The target is a bacterial Fido domain-containing protein.

Target sequence: MAKRPGETSYKETAFGIIPRSKLIPLEIEGIKRAWDFVLKKSAKNKLPLATSFIKKAHQVGFGWIFPELGGKFRKINVTVSKHTPPKFYFVSQEMDNFTKDLQVRIKHLPKIEDEKFINELISLLAWSHHKFLWIHPFQDYNGRIGRLLINIILLNLNLPPIELKVETTAGRKKYVKALQLADSHNYIKLENIFNSAIDEMANELNSKK

Starting minibinder sequence: MEKLKSEFSSKQLVEIILDALVEADPNFSDFAKEVRESDLSADEALAEALEMLEIGISYGDVGITISDLEAHGEYYK

Backbone model:
Amino acid sequence: MAKRPGETSYKETAFGIIPRSKLIPLEIEGIKRAWDFVLKKSAKNKLPLATSFIKKAHQVGFGWIFPELGGKFRKINVTVSKHTPPKFYFVSQEMDNFTKDLQVRIKHLPKIEDEKFINELISLLAWSHHKFLWIHPFQDYNGRIGRLLINIILLNLNLPPIELKVETTAGRKKYVKALQLADSHNYIKLENIFNSAIDEMANELNSKK
Amino acid sequence: MEKLKSEFSSKQLVEIILDALVEADPNFSDFAKEVRESDLSADEALAEALEMLEIGISYGDVGITISDLEAHGEYYK
């Protein structure tokens, strides 16, 4: 049977059963909506680092596409790489423990003027990004929300957002390998990725002068 | 995934996985081209495709399911 362009996989959405090719633009708009929500909230108040805020960001981004999934933790068990994330009935507890730990670690960061600040920030970003993905709290879009979380943390600290390079084959492989090493508590490669992203952000700010 | 391995050769599985990846995210097109144009054996190509599939499934960046892979497999039966 010959394939039809973009019609091999179908997904049930708020817009009916559509092919994956028609889902892609909706997903792009979804993460844009989540980002715009975060930016609007940040402009008014310091961003909360609570579980409920992460769920709200997911709901804003993807609940209009998938009403039964957006903003809701998974109700299935999954396997991520070679590890098994928490059972679905522990996800809420794991996320609450994570966001409490995150808030404590942020409170204990050195002041921005301290020579240790940037290295401790990089360590915190690597830990938090990996821990979120390790828990895998949603049924889908964990990668997108996990990368948004990096910028929620940076905005909470009054720092500019960064972008991870996951759009090329080489970048994706480096990113996944770094996360796999972090499964074994080796954060060196993931920290290098964050260091590079911060350097690129700093270079971009300088080039605008 | 063990069911798919029992139903298809390594060469067929490579094509099934690459098709699913590109359908889910066009940014996988460069990877698919590299694998298809490589001098890799079927087993080596399958190892590369499976590793890249982990990106789409394991870290929640691209929602590829076993059902998606089975749908693509129907074109090779």

All structures and outcomes described here are computer predictions, with no experimental measurement behind them.

## Candidate 1: positions 28 and 30

With Phe28→Asp and Asp30→Leu in the binder's third helix, the modelled interface deteriorated, and the starting design remained the parent. Phe28 had rested against the target's Arg172, while Asp30 only grazed target Thr169. The candidate could not be placed reliably, and the two changes' effects could not be separated.

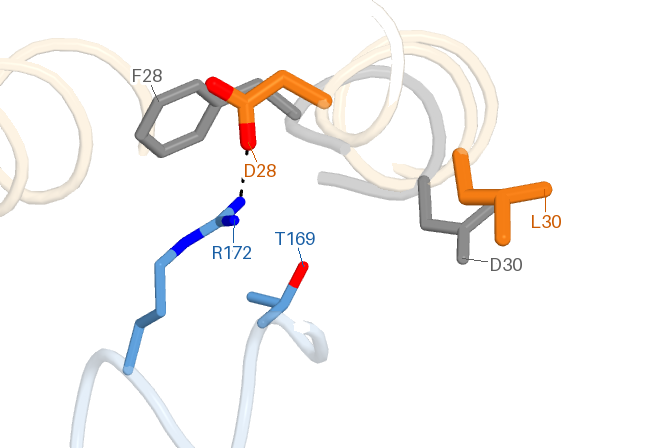
Phe28→Asp and Asp30→Leu near Thr169 and Arg172, with old side chains gray, new ones orange and target residues blue. Dashes in these pictures mark polar contacts in a single prediction; the discussion ignores those that don't recur across predictions.

## Candidate 2: position 58

Ser58→Asn, in the fourth helix, raised computed binding greatly and gave a new parent. Serine had touched target Val80 and Ser81, hydrogen-bonding to the latter's backbone. Asparagine touched only Val80, and binder Glu54 took over the hydrogen bond. Binder Asp61 settled against target Tyr141, near the like-charged Asp140, and lost its salt bridge to Arg147, while binder Tyr59 left target Leu133 and Gly143. These mixed shifts did not clearly explain the gain.

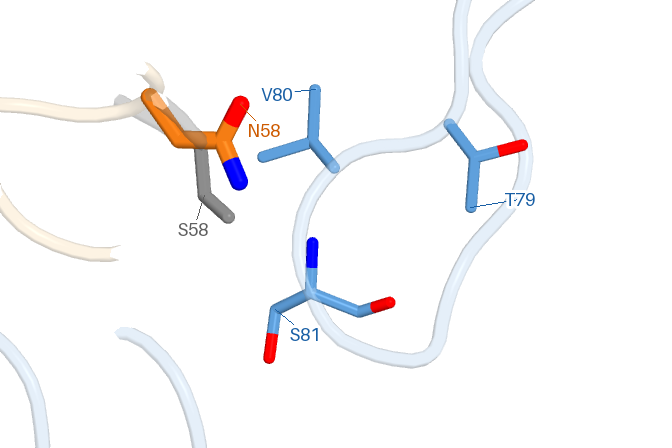
Ser58→Asn beside target Thr79, Val80 and Ser81.

## Candidate 3: position 62

The Val62→Asn candidate was predicted to bind far worse than the parent. Valine, in the loop after the fourth helix, had hydrogen-bonded to target Arg20 through its backbone. Asparagine could in principle do the same, yet no dependable pose emerged. Perhaps the valine side chain helped shape the loop.

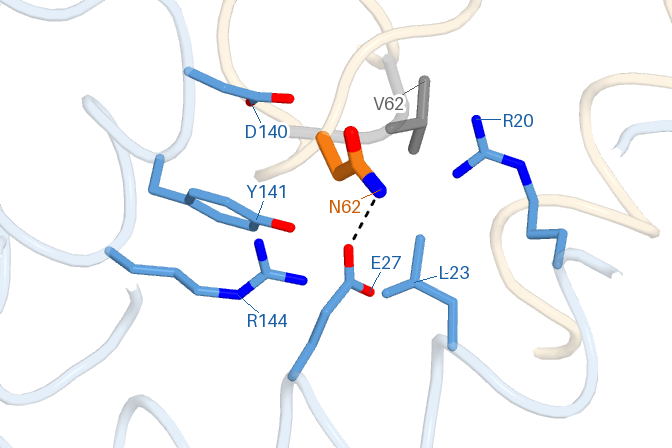
Val62→Asn with target Arg20, Asp140, Tyr141 and Arg144 among the surrounding residues.

## Candidate 4: position 59

Tyr59→Asp made the modelled interaction much weaker. The tyrosine, at the end of the fourth helix, had lain against a hydrophobic patch formed by the target's Val80, Val176 and Leu179. A short, charged side chain would cover that patch poorly and be costly to bury, which probably explained why the binder's placement became uncertain.

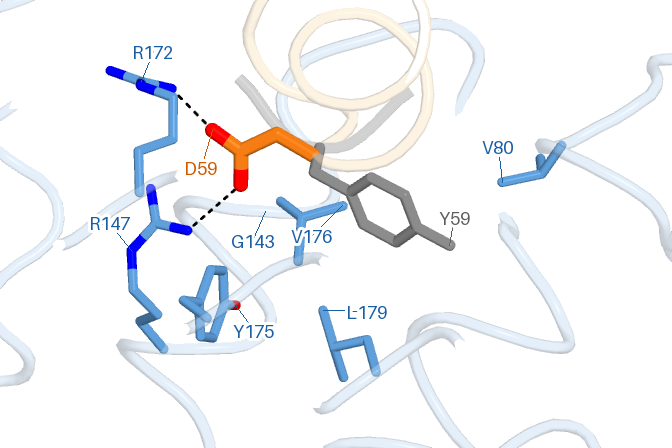
Tyr59→Asp among target residues including Val80, Val176 and Leu179.

## Candidate 5: position 31

Computed binding fell sharply with Phe31→Tyr. In the third helix, the phenylalanine had packed against target Thr169 and hydrogen-bonded to it through the backbone. One added hydroxyl left no convincing complex, suggesting that the site had little tolerance for extra length or polarity.

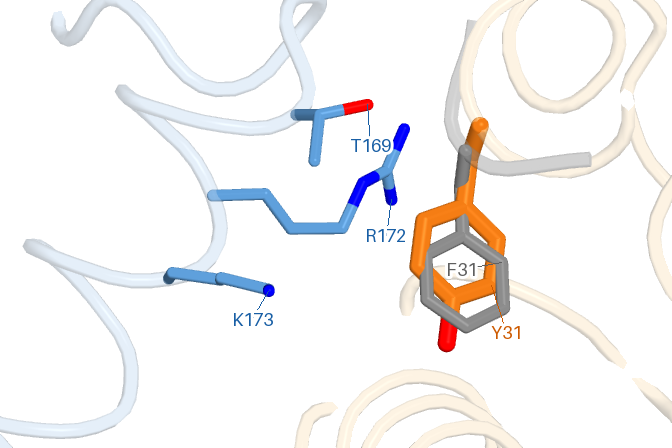
Phe31→Tyr near target Thr169, Arg172 and Lys173.

## Candidate 6: positions 27 and 61

Together, Asn27→Asp and Asp61→Glu were expected to reduce affinity severely. Asn27 had touched target Glu167 and made a backbone hydrogen bond to Arg172. Asp61 had nestled into the target's backbone from Tyr141 to Arg144, forming hydrogen bonds along it and a salt bridge with Arg144. The candidate found no secure position. A new negative charge beside Glu167 or an overlong acid in that backbone cradle could each have been responsible.

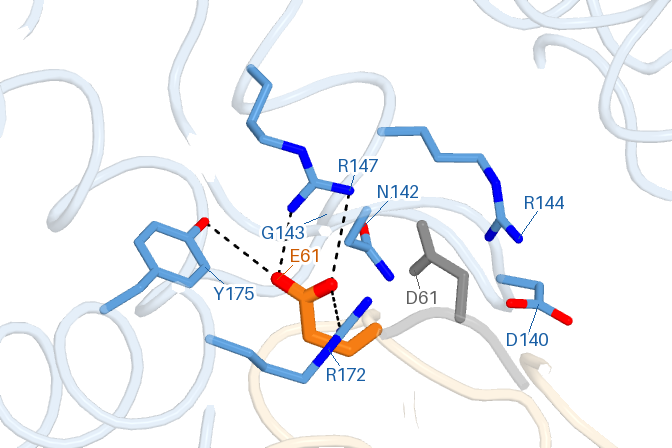
Asp61→Glu beside target residues including Asn142, Gly143 and Arg144.

## Candidate 7: position 30

After Asp30→Glu, the modelled interface deteriorated badly. In the parent, aspartate had hydrogen-bonded to both the backbone and side chain of target Thr169 and formed a salt bridge with Arg172. Glutamate kept only the bond to the backbone. New salt bridges elsewhere did not compensate, so the acid's exact reach seemed to matter as well as its charge.

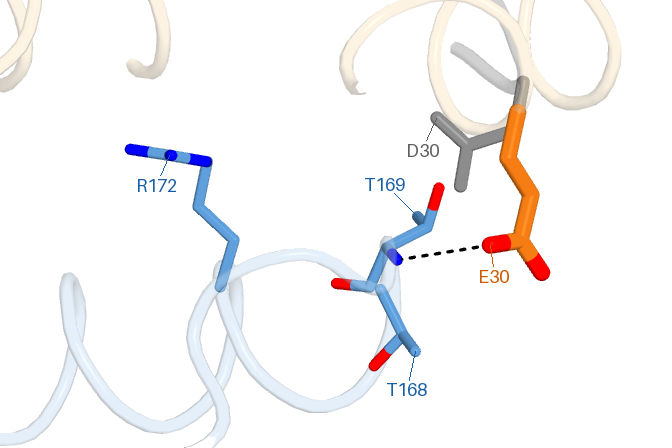
Asp30→Glu alongside target Thr168, Thr169 and Arg172.

## Candidate 8: position 23

Glu23→Arg, in the second helix, sent computed binding steeply down. The glutamate had hydrogen-bonded to the backbone of target Glu7, Thr8 and Ser9 and to the Ser9 side chain, while lying against Arg20. Arginine gave no trustworthy pose, plausibly because it could not accept those hydrogen bonds and brought positive charge near Arg20.

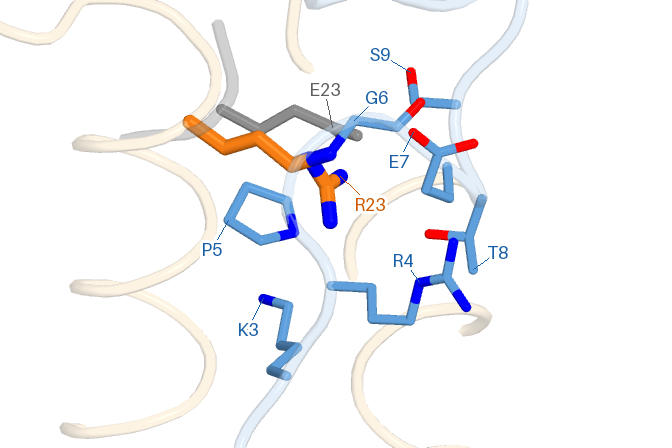
Glu23→Arg against the target stretch from Lys3 to Ser9.

## Candidate 9: position 28

Phe28→Tyr strengthened the modelled interaction, and this candidate became the parent. Both rings packed on target Arg172, a natural partner for an aromatic face. Elsewhere, binder Tyr59 gained a backbone hydrogen bond to target Arg147, and binder Asp68 a salt bridge to target Lys11. The hydroxyl had no evident partner, so its benefit may have been indirect.

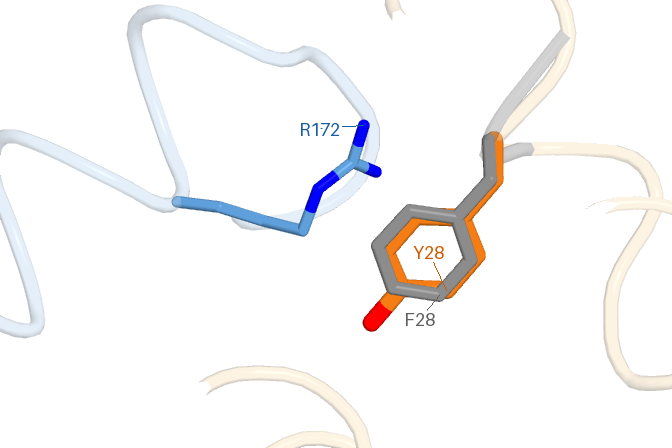
Phe28→Tyr next to target Arg172.

## Candidate 10: position 55

Ile55→Trp left computed binding essentially unchanged, and the parent was retained. Isoleucine, in the fourth helix, had touched target Val176. Tryptophan reached Lys173 as well, and binder Tyr59 regained contact with target Leu133. There was apparently room for a large ring, though filling it brought no clear advantage.

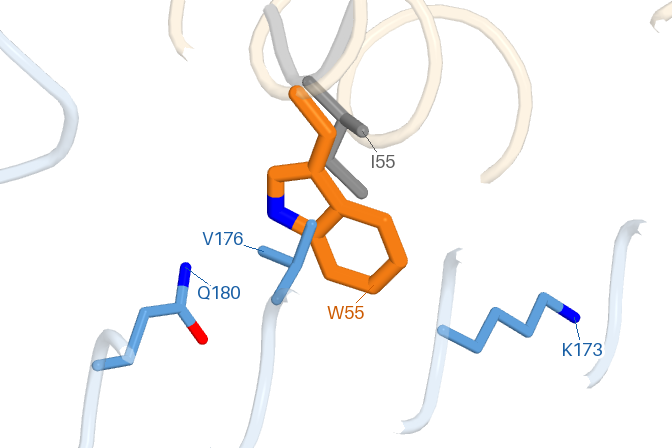
Ile55→Trp facing target Lys173, Val176 and Gln180.

## Candidate 11: positions 23 and 58

Combining Glu23→Lys with Asn58→Ser produced a candidate predicted to bind much worse, with no well-defined pose. Lysine, like arginine, could not replace the glutamate's hydrogen bonds to target residues 7 to 9. Serine replaced the asparagine lying against target Val80, undoing an earlier gain. Both changes probably hurt, in unknown proportions.

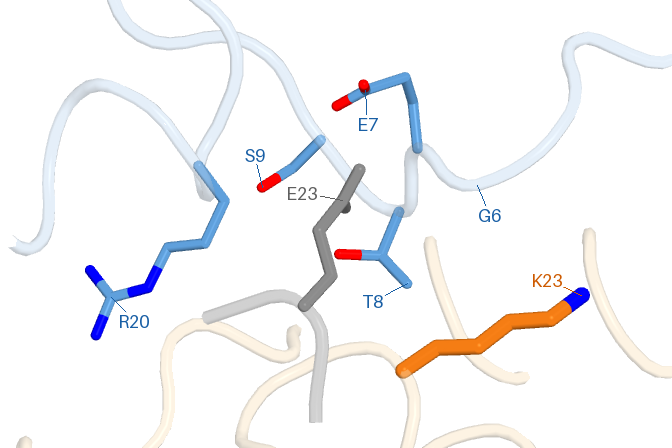
Glu23→Lys near target Glu7, Thr8, Ser9 and Arg20.

## Candidate 12: position 31

The modelled interaction became far weaker with Phe31→Val. The ring that had lain on target Thr169 was gone, and the binder no longer docked convincingly. Since the larger tyrosine had also fared poorly, this position seemed to need phenylalanine's particular size and nonpolar character.

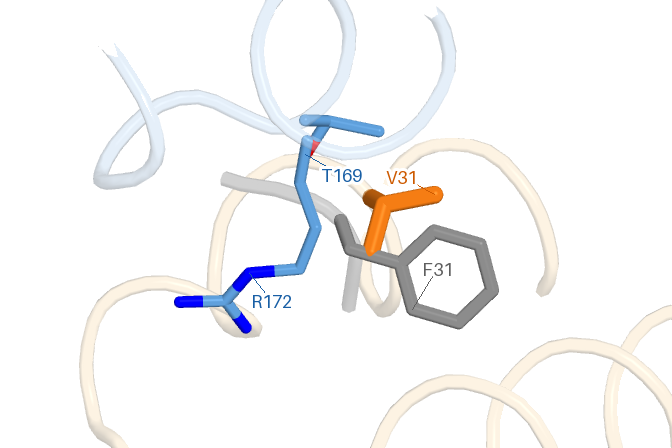
Phe31→Val beside target Thr169 and Arg172.

## Candidate 13: position 62

Val62→Ala was expected to lower affinity substantially. Valine's only contact with the target had been its backbone hydrogen bond to Arg20, so lost side-chain contacts could not explain the uncertain pose. Taken with the asparagine result, this suggested that a branched hydrophobic residue supported the binder's own loop.

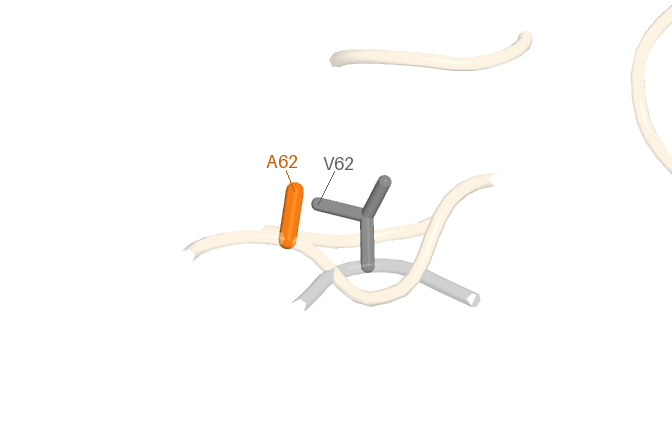
Val62→Ala, with no target residue near enough to be drawn.

## Candidate 14: positions 28 and 34

When Tyr28→Val was paired with Glu34→Arg, computed binding dropped a long way and the placement became unreliable. These third-helix residues had packed on target Arg172 and Thr169, respectively. Removing the ring or adding positive charge near an already basic target helix might each have been harmful, but neither was tested alone.

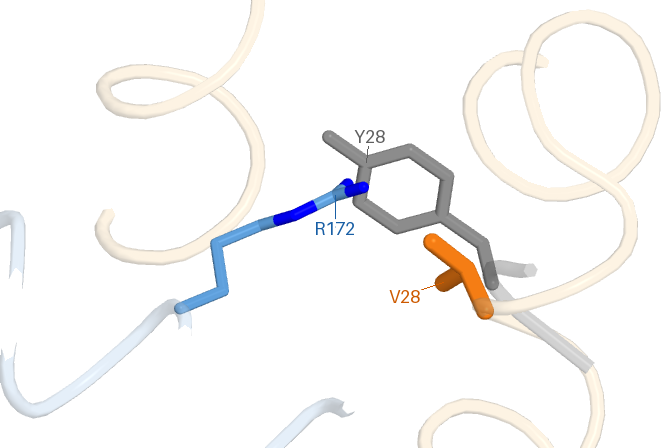
Tyr28→Val near target Arg172.

## Candidate 15: position 59

Tyr59→Asn yielded a much poorer modelled interface, without a settled pose. Tyrosine had covered target Val80, Val176 and Leu179 and made a backbone hydrogen bond to Arg147. Because neutral asparagine suffered as aspartate had, the loss of the large ring seemed a better explanation than charge alone.

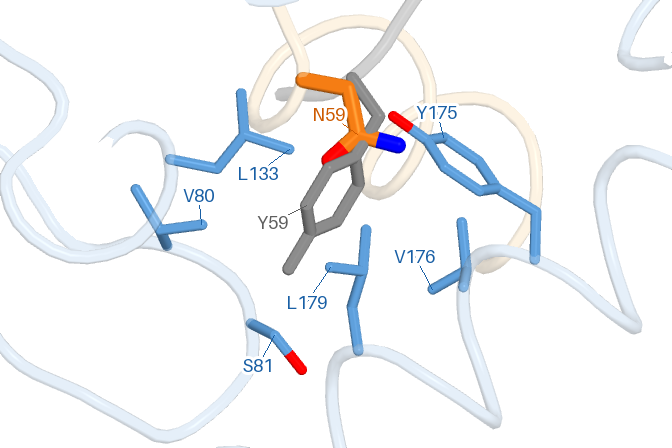
Tyr59→Asn, overlaid on the earlier design's pose, near target Val80, Val176 and Leu179.

## Candidate 16: position 75

With Tyr75→Glu, predicted binding stayed about level, and the change was not kept. The tyrosine, in the fifth helix, had touched target Met1, Lys3 and Thr8, whereas glutamate made no lasting contact. That packing near the target's N-terminus appeared to contribute little.

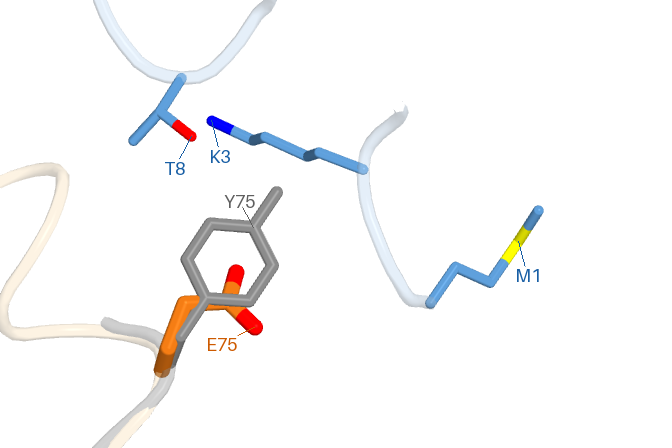
Tyr75→Glu near target Met1, Lys3 and Thr8.

## Candidate 17: positions 55 and 60

Ile55→Trp together with Gly60→Phe improved the modelled interface, and both were kept. Glycine, in the loop after the fourth helix, had scarcely reached target Arg144. Phenylalanine packed among target Arg147, Val166, Arg172, Tyr175 and Val176, a site whose nonpolar groups and arginine faces suited a ring. Tryptophan extended from target Val176 to Lys173 and Lys177. Since Ile55→Trp alone had been neutral, Phe60 probably supplied the gain, though the two may have cooperated.

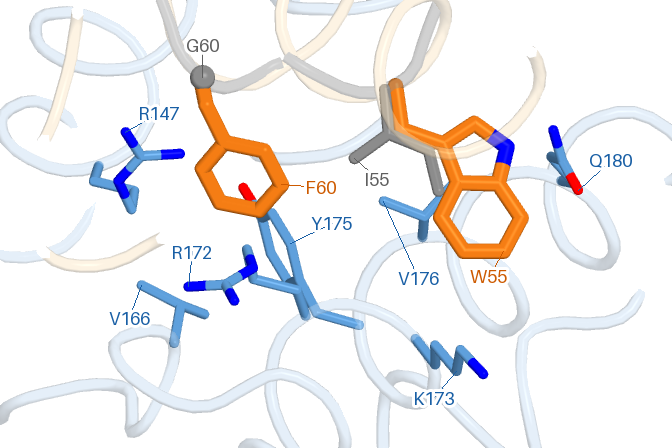
Gly60→Phe and Ile55→Trp among target residues including Arg147, Val166, Arg172, Tyr175 and Val176.

## The final design and what the target favors

Candidate 17 was the best overall. It carried Phe28→Tyr, Ile55→Trp, Ser58→Asn and Gly60→Phe, had a confidently modelled interface, and was predicted to bind far better than the starting design.

Final sequence: MEKLKSEFSSKQLVEIILDALVEADPNYSDFAKEVRESDLSADEALAEALEMLEWGINYFDVGITISDLEAHGEYYK

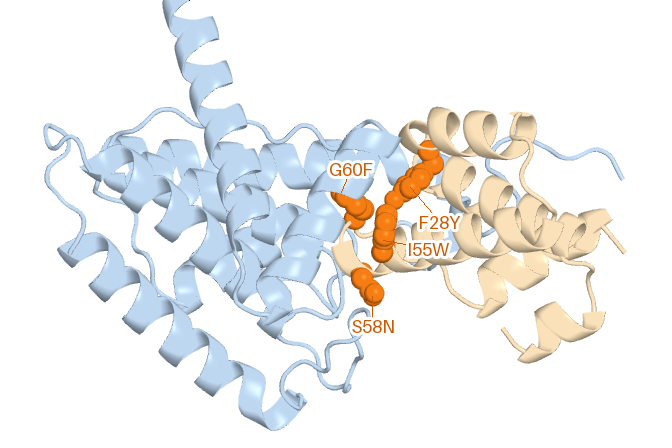
The final complex, with the target pale blue, the binder pale orange and side chains that differ from the start as orange spheres.

The predictions favored aromatic side chains against the target helix running from Thr169 to Leu179: binder Tyr28 on Arg172, Phe31 on Thr169, Tyr59 on the patch of Val80, Val176 and Leu179, and probably Phe60 beside Tyr175. They also favored well-placed acids, with binder Glu23 at the backbone of target residues 7 to 9 and Asp30 bridging Thr169 and Arg172. Binder Asp61 was closely held by the target's backbone around Gly143, although it was never changed alone. Asparagine was preferred to serine at binder position 58, and Val62 was worth preserving, while positions 55 and 75 tolerated the substitutions tried.

The predictions argued against positive charge at binder position 23, a longer acid at 30, small polar residues at 59, and asparagine or alanine at 62. At 31, both shrinking the side chain and adding a hydroxyl were heavily penalized.